The target was a histidine kinase/HSP90-like ATPase domain-containing protein from the Telluria group, possibly a single domain of it.

Target sequence: MKDRETDLIIQLASNLVNAIRKLEPQFESAFYRFFVEDYQLESCSSYTVPGDVFIVSALDQDEFFVSMNDICLELMQEMEKSPGLLLITVHKNFDYKIEFEYENMNKWNISLLDGGIGIPTE

Starting nanobody, numbered sequentially along the chain: DVQLQESGGGLVQAGGSLRLSCAASGSISSFDLLGWWRQAPGKEREFVARITRRGVTRLADSVKGRFTISIDSAENTLALQMNRLKPEDTAVYYCFAYRGGRYWGQGTQVTVSS

The two are predicted to dock like this:
Amino acid sequence: MKDRETDLIIQLASNLVNAIRKLEPQFESAFYRFFVEDYQLESCSSYTVPGDVFIVSALDQDEFFVSMNDICLELMQEMEKSPGLLLITVHKNFDYKIEFEYENMNKWNISLLDGGIGIPTE
Amino acid sequence: DVQLQESGGGLVQAGGSLRLSCAASGSISSFDLLGWWRQAPGKEREFVARITRRGVTRLADSVKGRFTISIDSAENTLALQMNRLKPEDTAVYYCFAYRGGRYWGQGTQVTVSS
């Protein structure tokens, strides 16, 4: 395990918590899903409150997504994995989890469209 | 609207070097990904290298150790230094950029003769 990887993961979790707290101080959980391949990337973020889920607007939160994507890109390259998918989960108590997927790029979809529930799914 | 223009292609003998440049109409630091793809006659376009705005790079296995990708922020250009060129490197080289969509240059021909 590399110290740089750990530093990047902590930066991701901290940035996610801080950004979501500004949007909703009473959030329960927040998620960031990041996918990258050789010529494109995709990212999506959501957070929960009691009884509801919100998708983070890429238009309103452009700087948040730019910063998170830059850190995710560096982390994925430090791990020498591409294409790849990651999911960061943080909670209001600052617990966090990071998960990586290199085979099923459809995992952890975050969407309210087509019956989606707005939180990561398997 | 993003415009990308490659330059630096040409004819070179095997073992030689070329440096490709890609100029962008907007700030090159605005893109999440920048890079190079190539297409040889009769083949599909293939990945060569990419770089992030923070300087994190990835190169195709076939060019590792021979090619270097870089950004020149002062010139607002993306570069590809190609050393120890082989006839197999003969292709049209395309600059690309990504931010919410993919943008391609027109391509520059690189021909490596034996």

All structures and outcomes described here were computed predictions, and none was tested by experiment.

The first design made the CDR3 edits R99N and R102F in the starting nanobody, the initial parent, and was predicted to bind much worse. Binder R102 had packed against target Y39, while R99 had no steady partner. The variant could not be placed reliably on the target, so its contacts were unknown. Removing two positive charges may have been costly against an acidic surface.

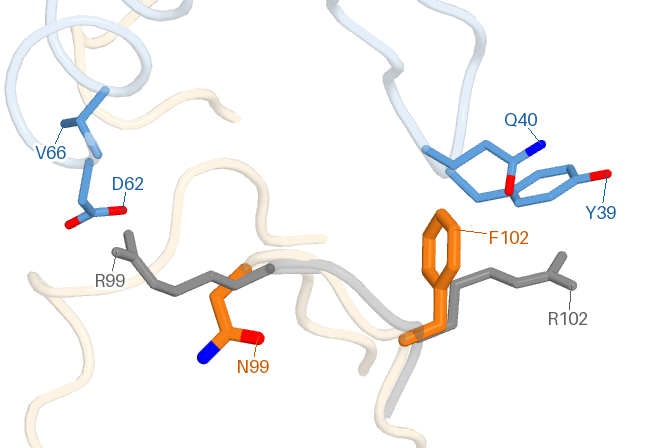
Binder R102F and R99N on the parent's pose near target Y39, Q40, D62 and V66, with old side chains gray, new ones orange and target residues blue. Each close-up shows one of several predicted models, with close polar atoms joined by dashes; the text follows the consensus of the predictions, so the two can differ.

Combining R50Q in CDR2 with F96L in CDR3 gave a design predicted to bind far worse than the parent. Binder R50 had rested against target D38, and F96 against target Y39. The edits removed a positive charge beside a carboxylate and an aromatic ring beside a tyrosine. Either loss could have mattered, and no dependable pose emerged to distinguish them.

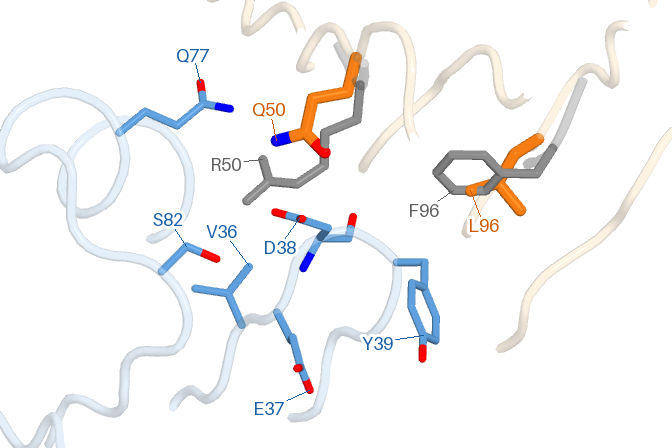
Binder R50Q and F96L with target E37, D38 and Y39.

With R50D and R102V, the nanobody was predicted to bind much worse, and its position became uncertain. Aspartate put a negative charge where binder R50 had met target D38, which may have caused repulsion. Valine also offered far less reach than R102 toward target Y39.

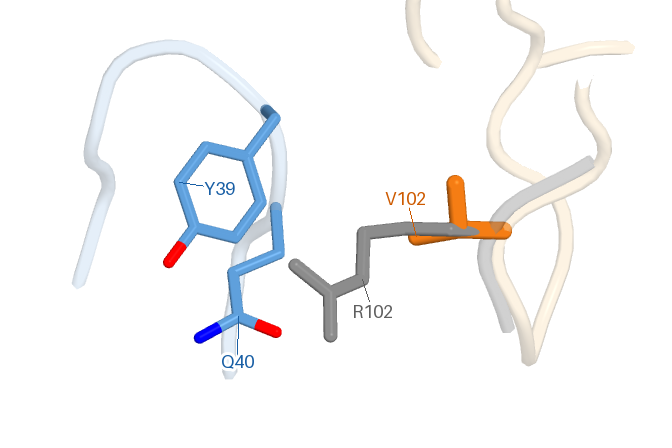
Binder R102V on the parent's pose, beside target Y39 and Q40.

The design carrying R54L and F96I was predicted to bind far worse. In the parent, CDR2 residue R54 formed a salt bridge with target D70 in a helix, an interaction leucine cannot make. Isoleucine also replaced the flat ring that had lain against target Y39. Without a reliable complex, the blame could not be divided.

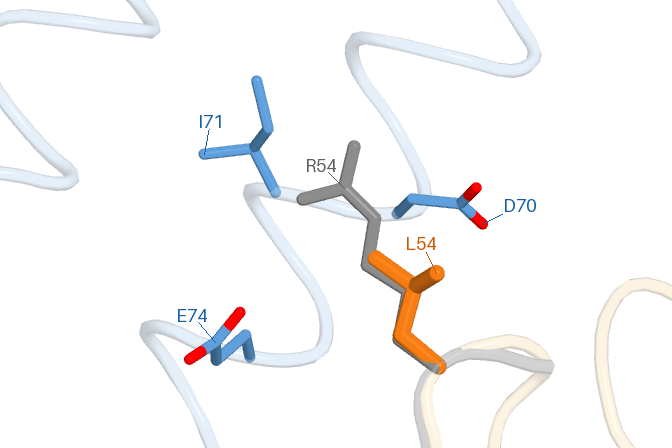
Binder R54L on the parent's pose, near target D70, I71 and E74.

D32V and L33W in CDR1, together with R53I in CDR2, produced a design predicted to bind much worse. Binder D32 had touched target L41 and sat near the like charge of target D70, so a neutral replacement was chemically plausible. However, tryptophan may have crowded the space that L33 filled against target Q40 and L73, and isoleucine gave up the salt bridge from R53 to D70. No convincing pose was found.

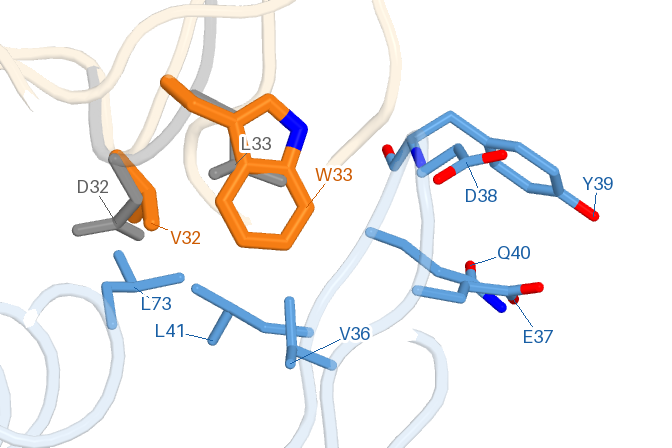
Binder L33W and D32V on the parent's pose, near target Q40, L41 and L73.

A design with L33I, R99Y and G101T was predicted to bind worse. Of the three binder residues, only L33 had steady contacts, with target Q40 and L73. Isoleucine branches closer to the backbone and may have fitted differently, but the variant's placement was too uncertain to test this or to clear the two CDR3 edits.

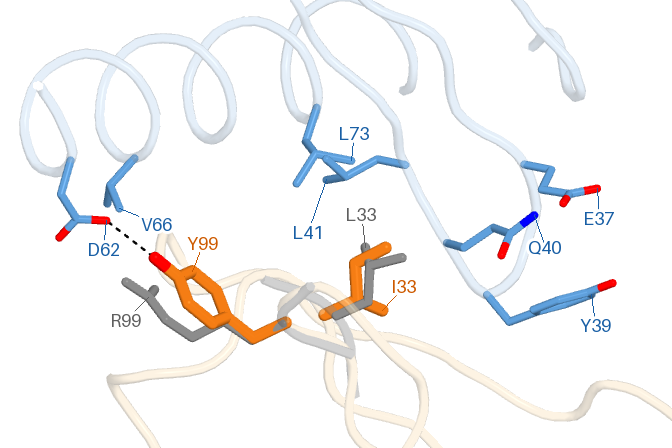
Binder L33I and R99Y with target Q40, L41, D62, V66 and L73.

When L33T, R53K and Y98W were combined, the design was predicted to bind far worse and had no well-defined pose. Threonine offered less nonpolar surface to target L73, and lysine kept the charge facing target D70 but changed its hydrogen-bonding geometry. Tryptophan enlarged CDR3 residue Y98, which had packed against target Q40 and L41 and hydrogen-bonded to the L41 backbone. Any of these could have contributed.

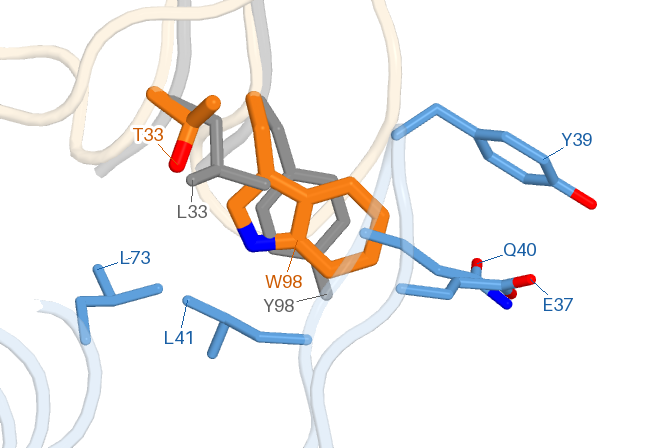
Binder Y98W and L33T on the parent's pose, near target Q40, L41 and L73.

D32E and R50K gave a design predicted to bind much worse, again without a trustworthy pose. Both edits preserved charge. Glutamate retained the potential repulsion with target D70, while lysine lacked the broad guanidinium group that binder R50 had brought to target D38. Side-chain shape therefore seemed to matter at one or both positions.

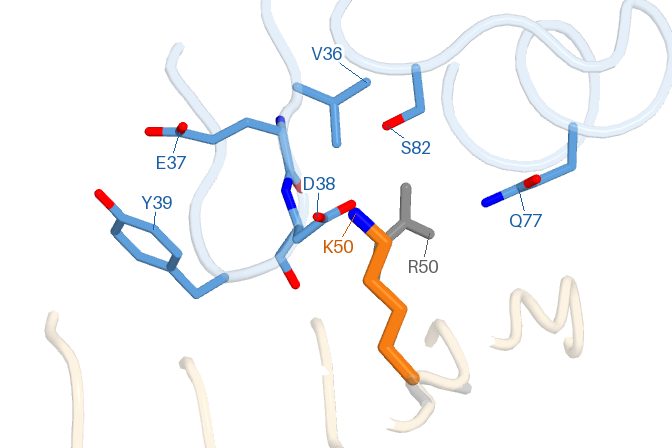
Binder R50K on the parent's pose, near target E37, D38 and Y39.

The design with T57L in CDR2 and Y98F in CDR3 was predicted to bind better and became the parent. Binder T57 had only grazed target Q77, whereas L57 hydrogen-bonded to it through the backbone. F98 lost the hydrogen bond to target L41 but packed against Y39 as well as Q40 and L41. Ring packing may thus have mattered more than the hydroxyl, although neither edit was tested alone.

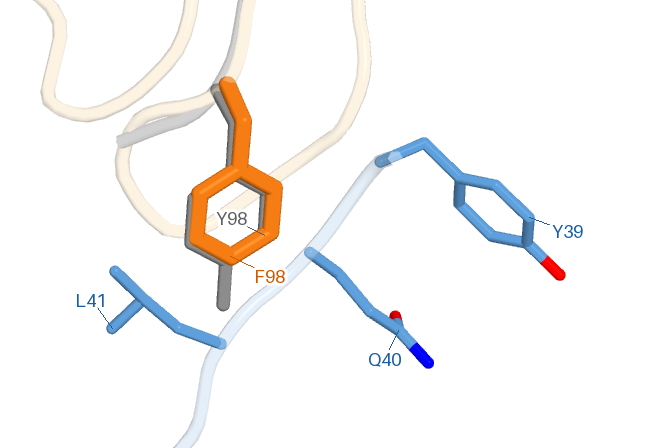
Binder Y98F with target Y39, Q40 and L41.

Adding D32Y and V56L to this parent yielded a design predicted to bind far worse. Binder D32 had lain against target L41, and V56 in CDR2 against target E74 and Q77. Both replacements were bulkier, but with no reliable placement, the contacts did not explain the result.

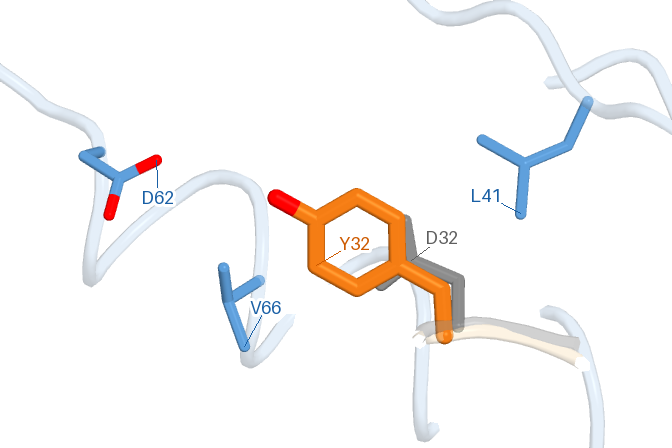
Binder D32Y on the parent's pose, near target L41, D62 and V66.

With L33I and R102L, the design was predicted to bind much worse, and its pose was unresolved. In the parent, binder L33 touched target Y39, Q40 and L73, while R102 both packed against Y39 and hydrogen-bonded to it. The edits reshaped the first side chain and removed the polar group of the second, so two contacts with Y39 were altered at once.

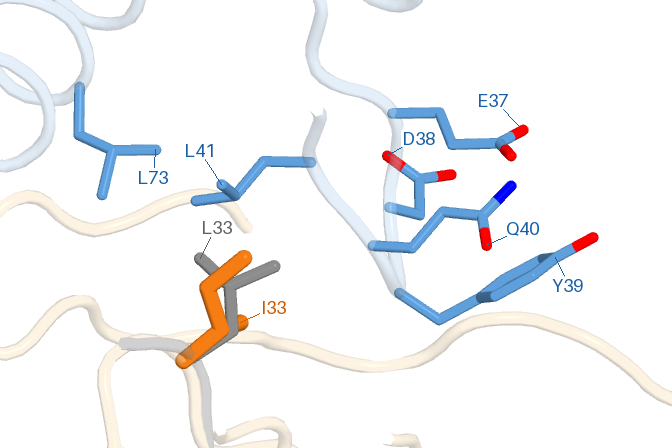
Binder L33I on the parent's pose, near target Y39, Q40 and L73.

D32Y and V56L, now accompanied by the reversion L57T, gave a design predicted to bind better, and all three edits were carried forward. Binder Y32 kept the contact with target L41, added V66, N69 and L73, and hydrogen-bonded to N69. It also removed the negative charge near target D70. Binder L56 still packed against target E74 and Q77, and T57 retained the backbone hydrogen bond to Q77, while R50 stopped packing against target D38.

This design differed from the earlier D32Y and V56L variant only at position 57. The pair therefore fared well with threonine there and poorly with leucine, a dependence that the shared backbone contact did not explain.

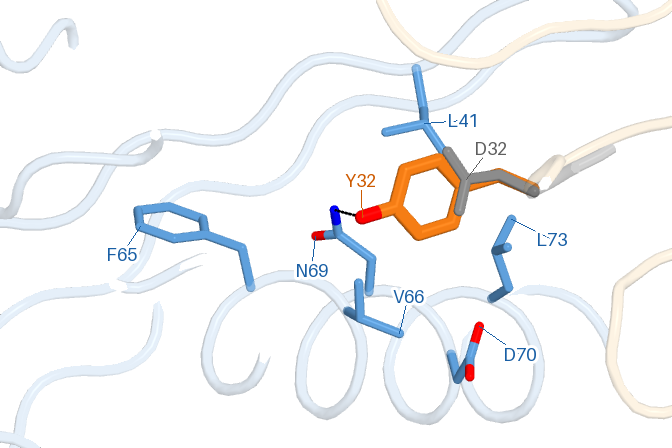
Binder D32Y with target L41, V66, N69, D70 and L73.

The design combining L33I, G55R and R99F was predicted to bind worse than the new parent. Binder I33 kept target Y39 and Q40 but lost L73. F99 traded a salt bridge with target D62 for packing against V66, and R55 in CDR2 found no steady partner. Elsewhere, framework residue F47 lost contact with target D38, and binder R50 moved its hydrogen bond from the target E37 backbone to Q77. These exchanges apparently did not make up for the lost contacts.

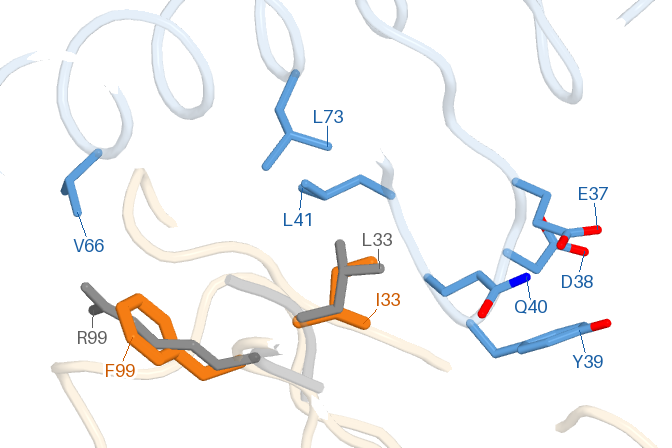
Binder L33I and R99F with target Y39, Q40, V66 and L73.

G55R and R99F without L33I left the nanobody predicted to bind far worse, with no dependable pose. Losing the salt bridge from binder R99 to target D62, or the backbone flexibility of G55, may have been responsible. Because this pair did even worse with L33 retained, L33I could not simply be blamed for the preceding result.

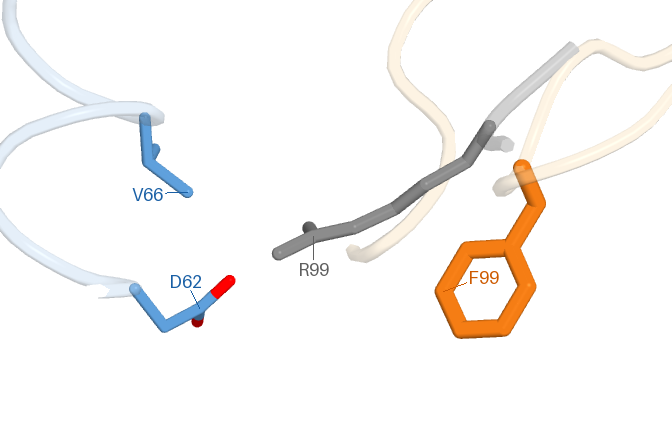
Binder R99F on the parent's pose, near target D62 and V66.

The design with L34T in CDR1 and R102L was predicted to bind better and replaced the parent. Binder L102 packed against target Y39 and Q40, where arginine had touched only Y39. Position 34 had no steady target contact before or after, so any effect was probably indirect. Binder F47 gained packing and a backbone hydrogen bond with Y39, and R50 gained a hydrogen bond to the target D38 backbone, although F98 lost its contact with Y39. The nanobody seemed to settle more closely around this target loop. R102L had earlier fared poorly alongside L33I in another parent, so it could not be credited alone.

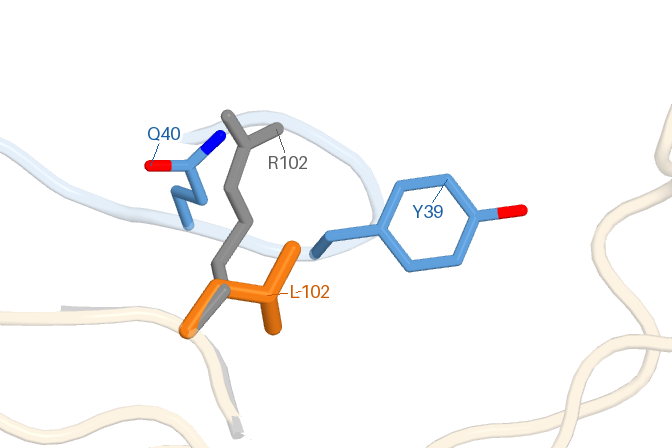
Binder R102L with target Y39 and Q40.

Y32R and L102Y resulted in a design predicted to bind much worse. Binder Y32 had packed against target L41, V66 and N69 and hydrogen-bonded to N69. Arginine might have complemented nearby target D70 but gave up the aromatic ring, and tyrosine at 102 may have fitted target Y39 and Q40 less well than leucine. The pose was too uncertain to confirm either idea.

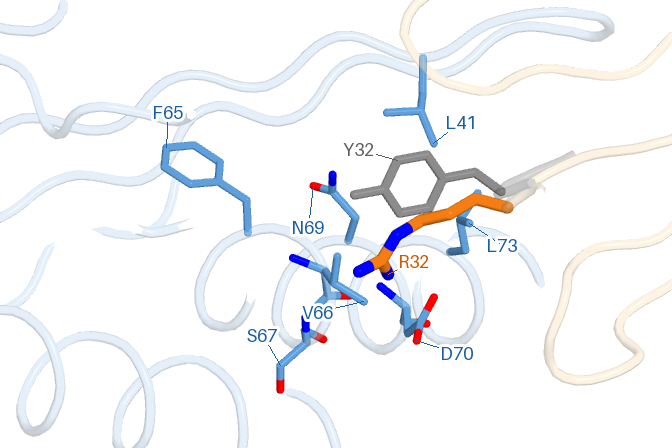
Binder Y32R on the parent's pose, near target L41, V66, N69 and D70.

With R53L and L56D, the design was predicted to bind far worse and could not be placed with confidence. Leucine removed the salt bridge from binder R53 to target D70. Aspartate introduced a negative charge where binder L56 had packed against target E74 and Q77. Both edits plausibly made CDR2 a poorer match for this acidic helix.

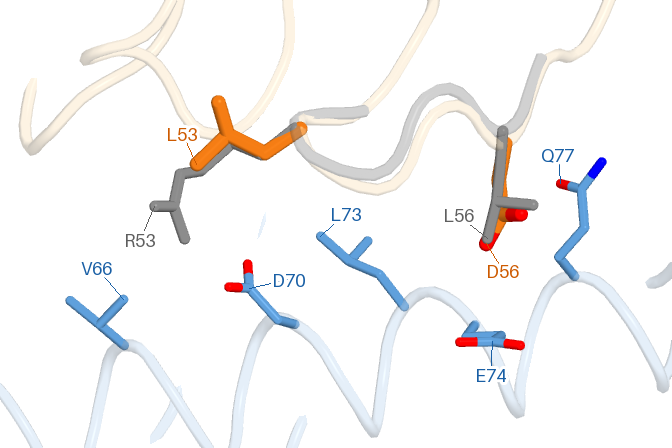
Binder R53L and L56D on the parent's pose, near target D70, E74 and Q77.

The best design overall carried D32Y, L34T, V56L, Y98F and R102L. It had a confidently modelled interface and was predicted to bind far better than the starting nanobody.

Final sequence: DVQLQESGGGLVQAGGSLRLSCAASGSISSFYLTGWWRQAPGKEREFVARITRRGLTRLADSVKGRFTISIDSAENTLALQMNRLKPEDTAVYYCFAFRGGLYWGQGTQVTVSS

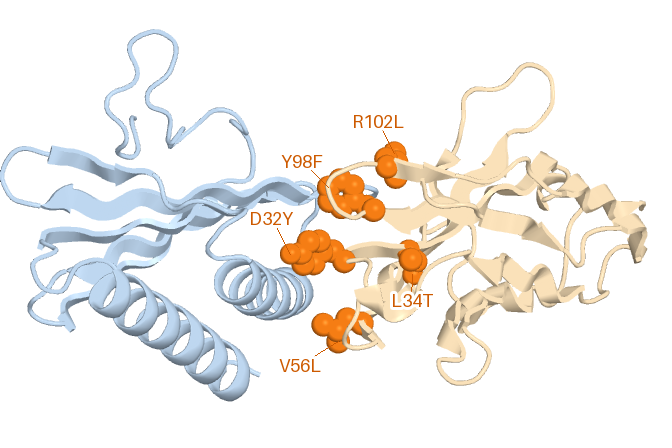
The final complex, with the target pale blue, the binder pale orange and side chains that differ from the start as orange spheres.

The predictions favored a binder that covered two neighboring surfaces. On target E37 to L41, they favored aromatic and nonpolar side chains: binder L33, W37, F47, F96 and L102 surrounded target Y39, F98 lay against Q40 and L41, and R50 hydrogen-bonded to the backbone of E37 and D38. On the helical surface, they favored tyrosine at binder position 32 against target V66 and N69, L33 and T52 against target L73, and L56 with T57 beside target Q77. Binder R53 and R54 supplied positive charge for salt bridges with target D70 and E74, respectively.

The predictions argued against acidic residues at binder positions 50 and 56, replacing the CDR2 arginines or L33, removing the ring at 96, aromatic residues at 102, and leucine at 57 alongside Y32 and L56. Because every design carried several edits, these preferences were better supported as combinations than as rules for single positions.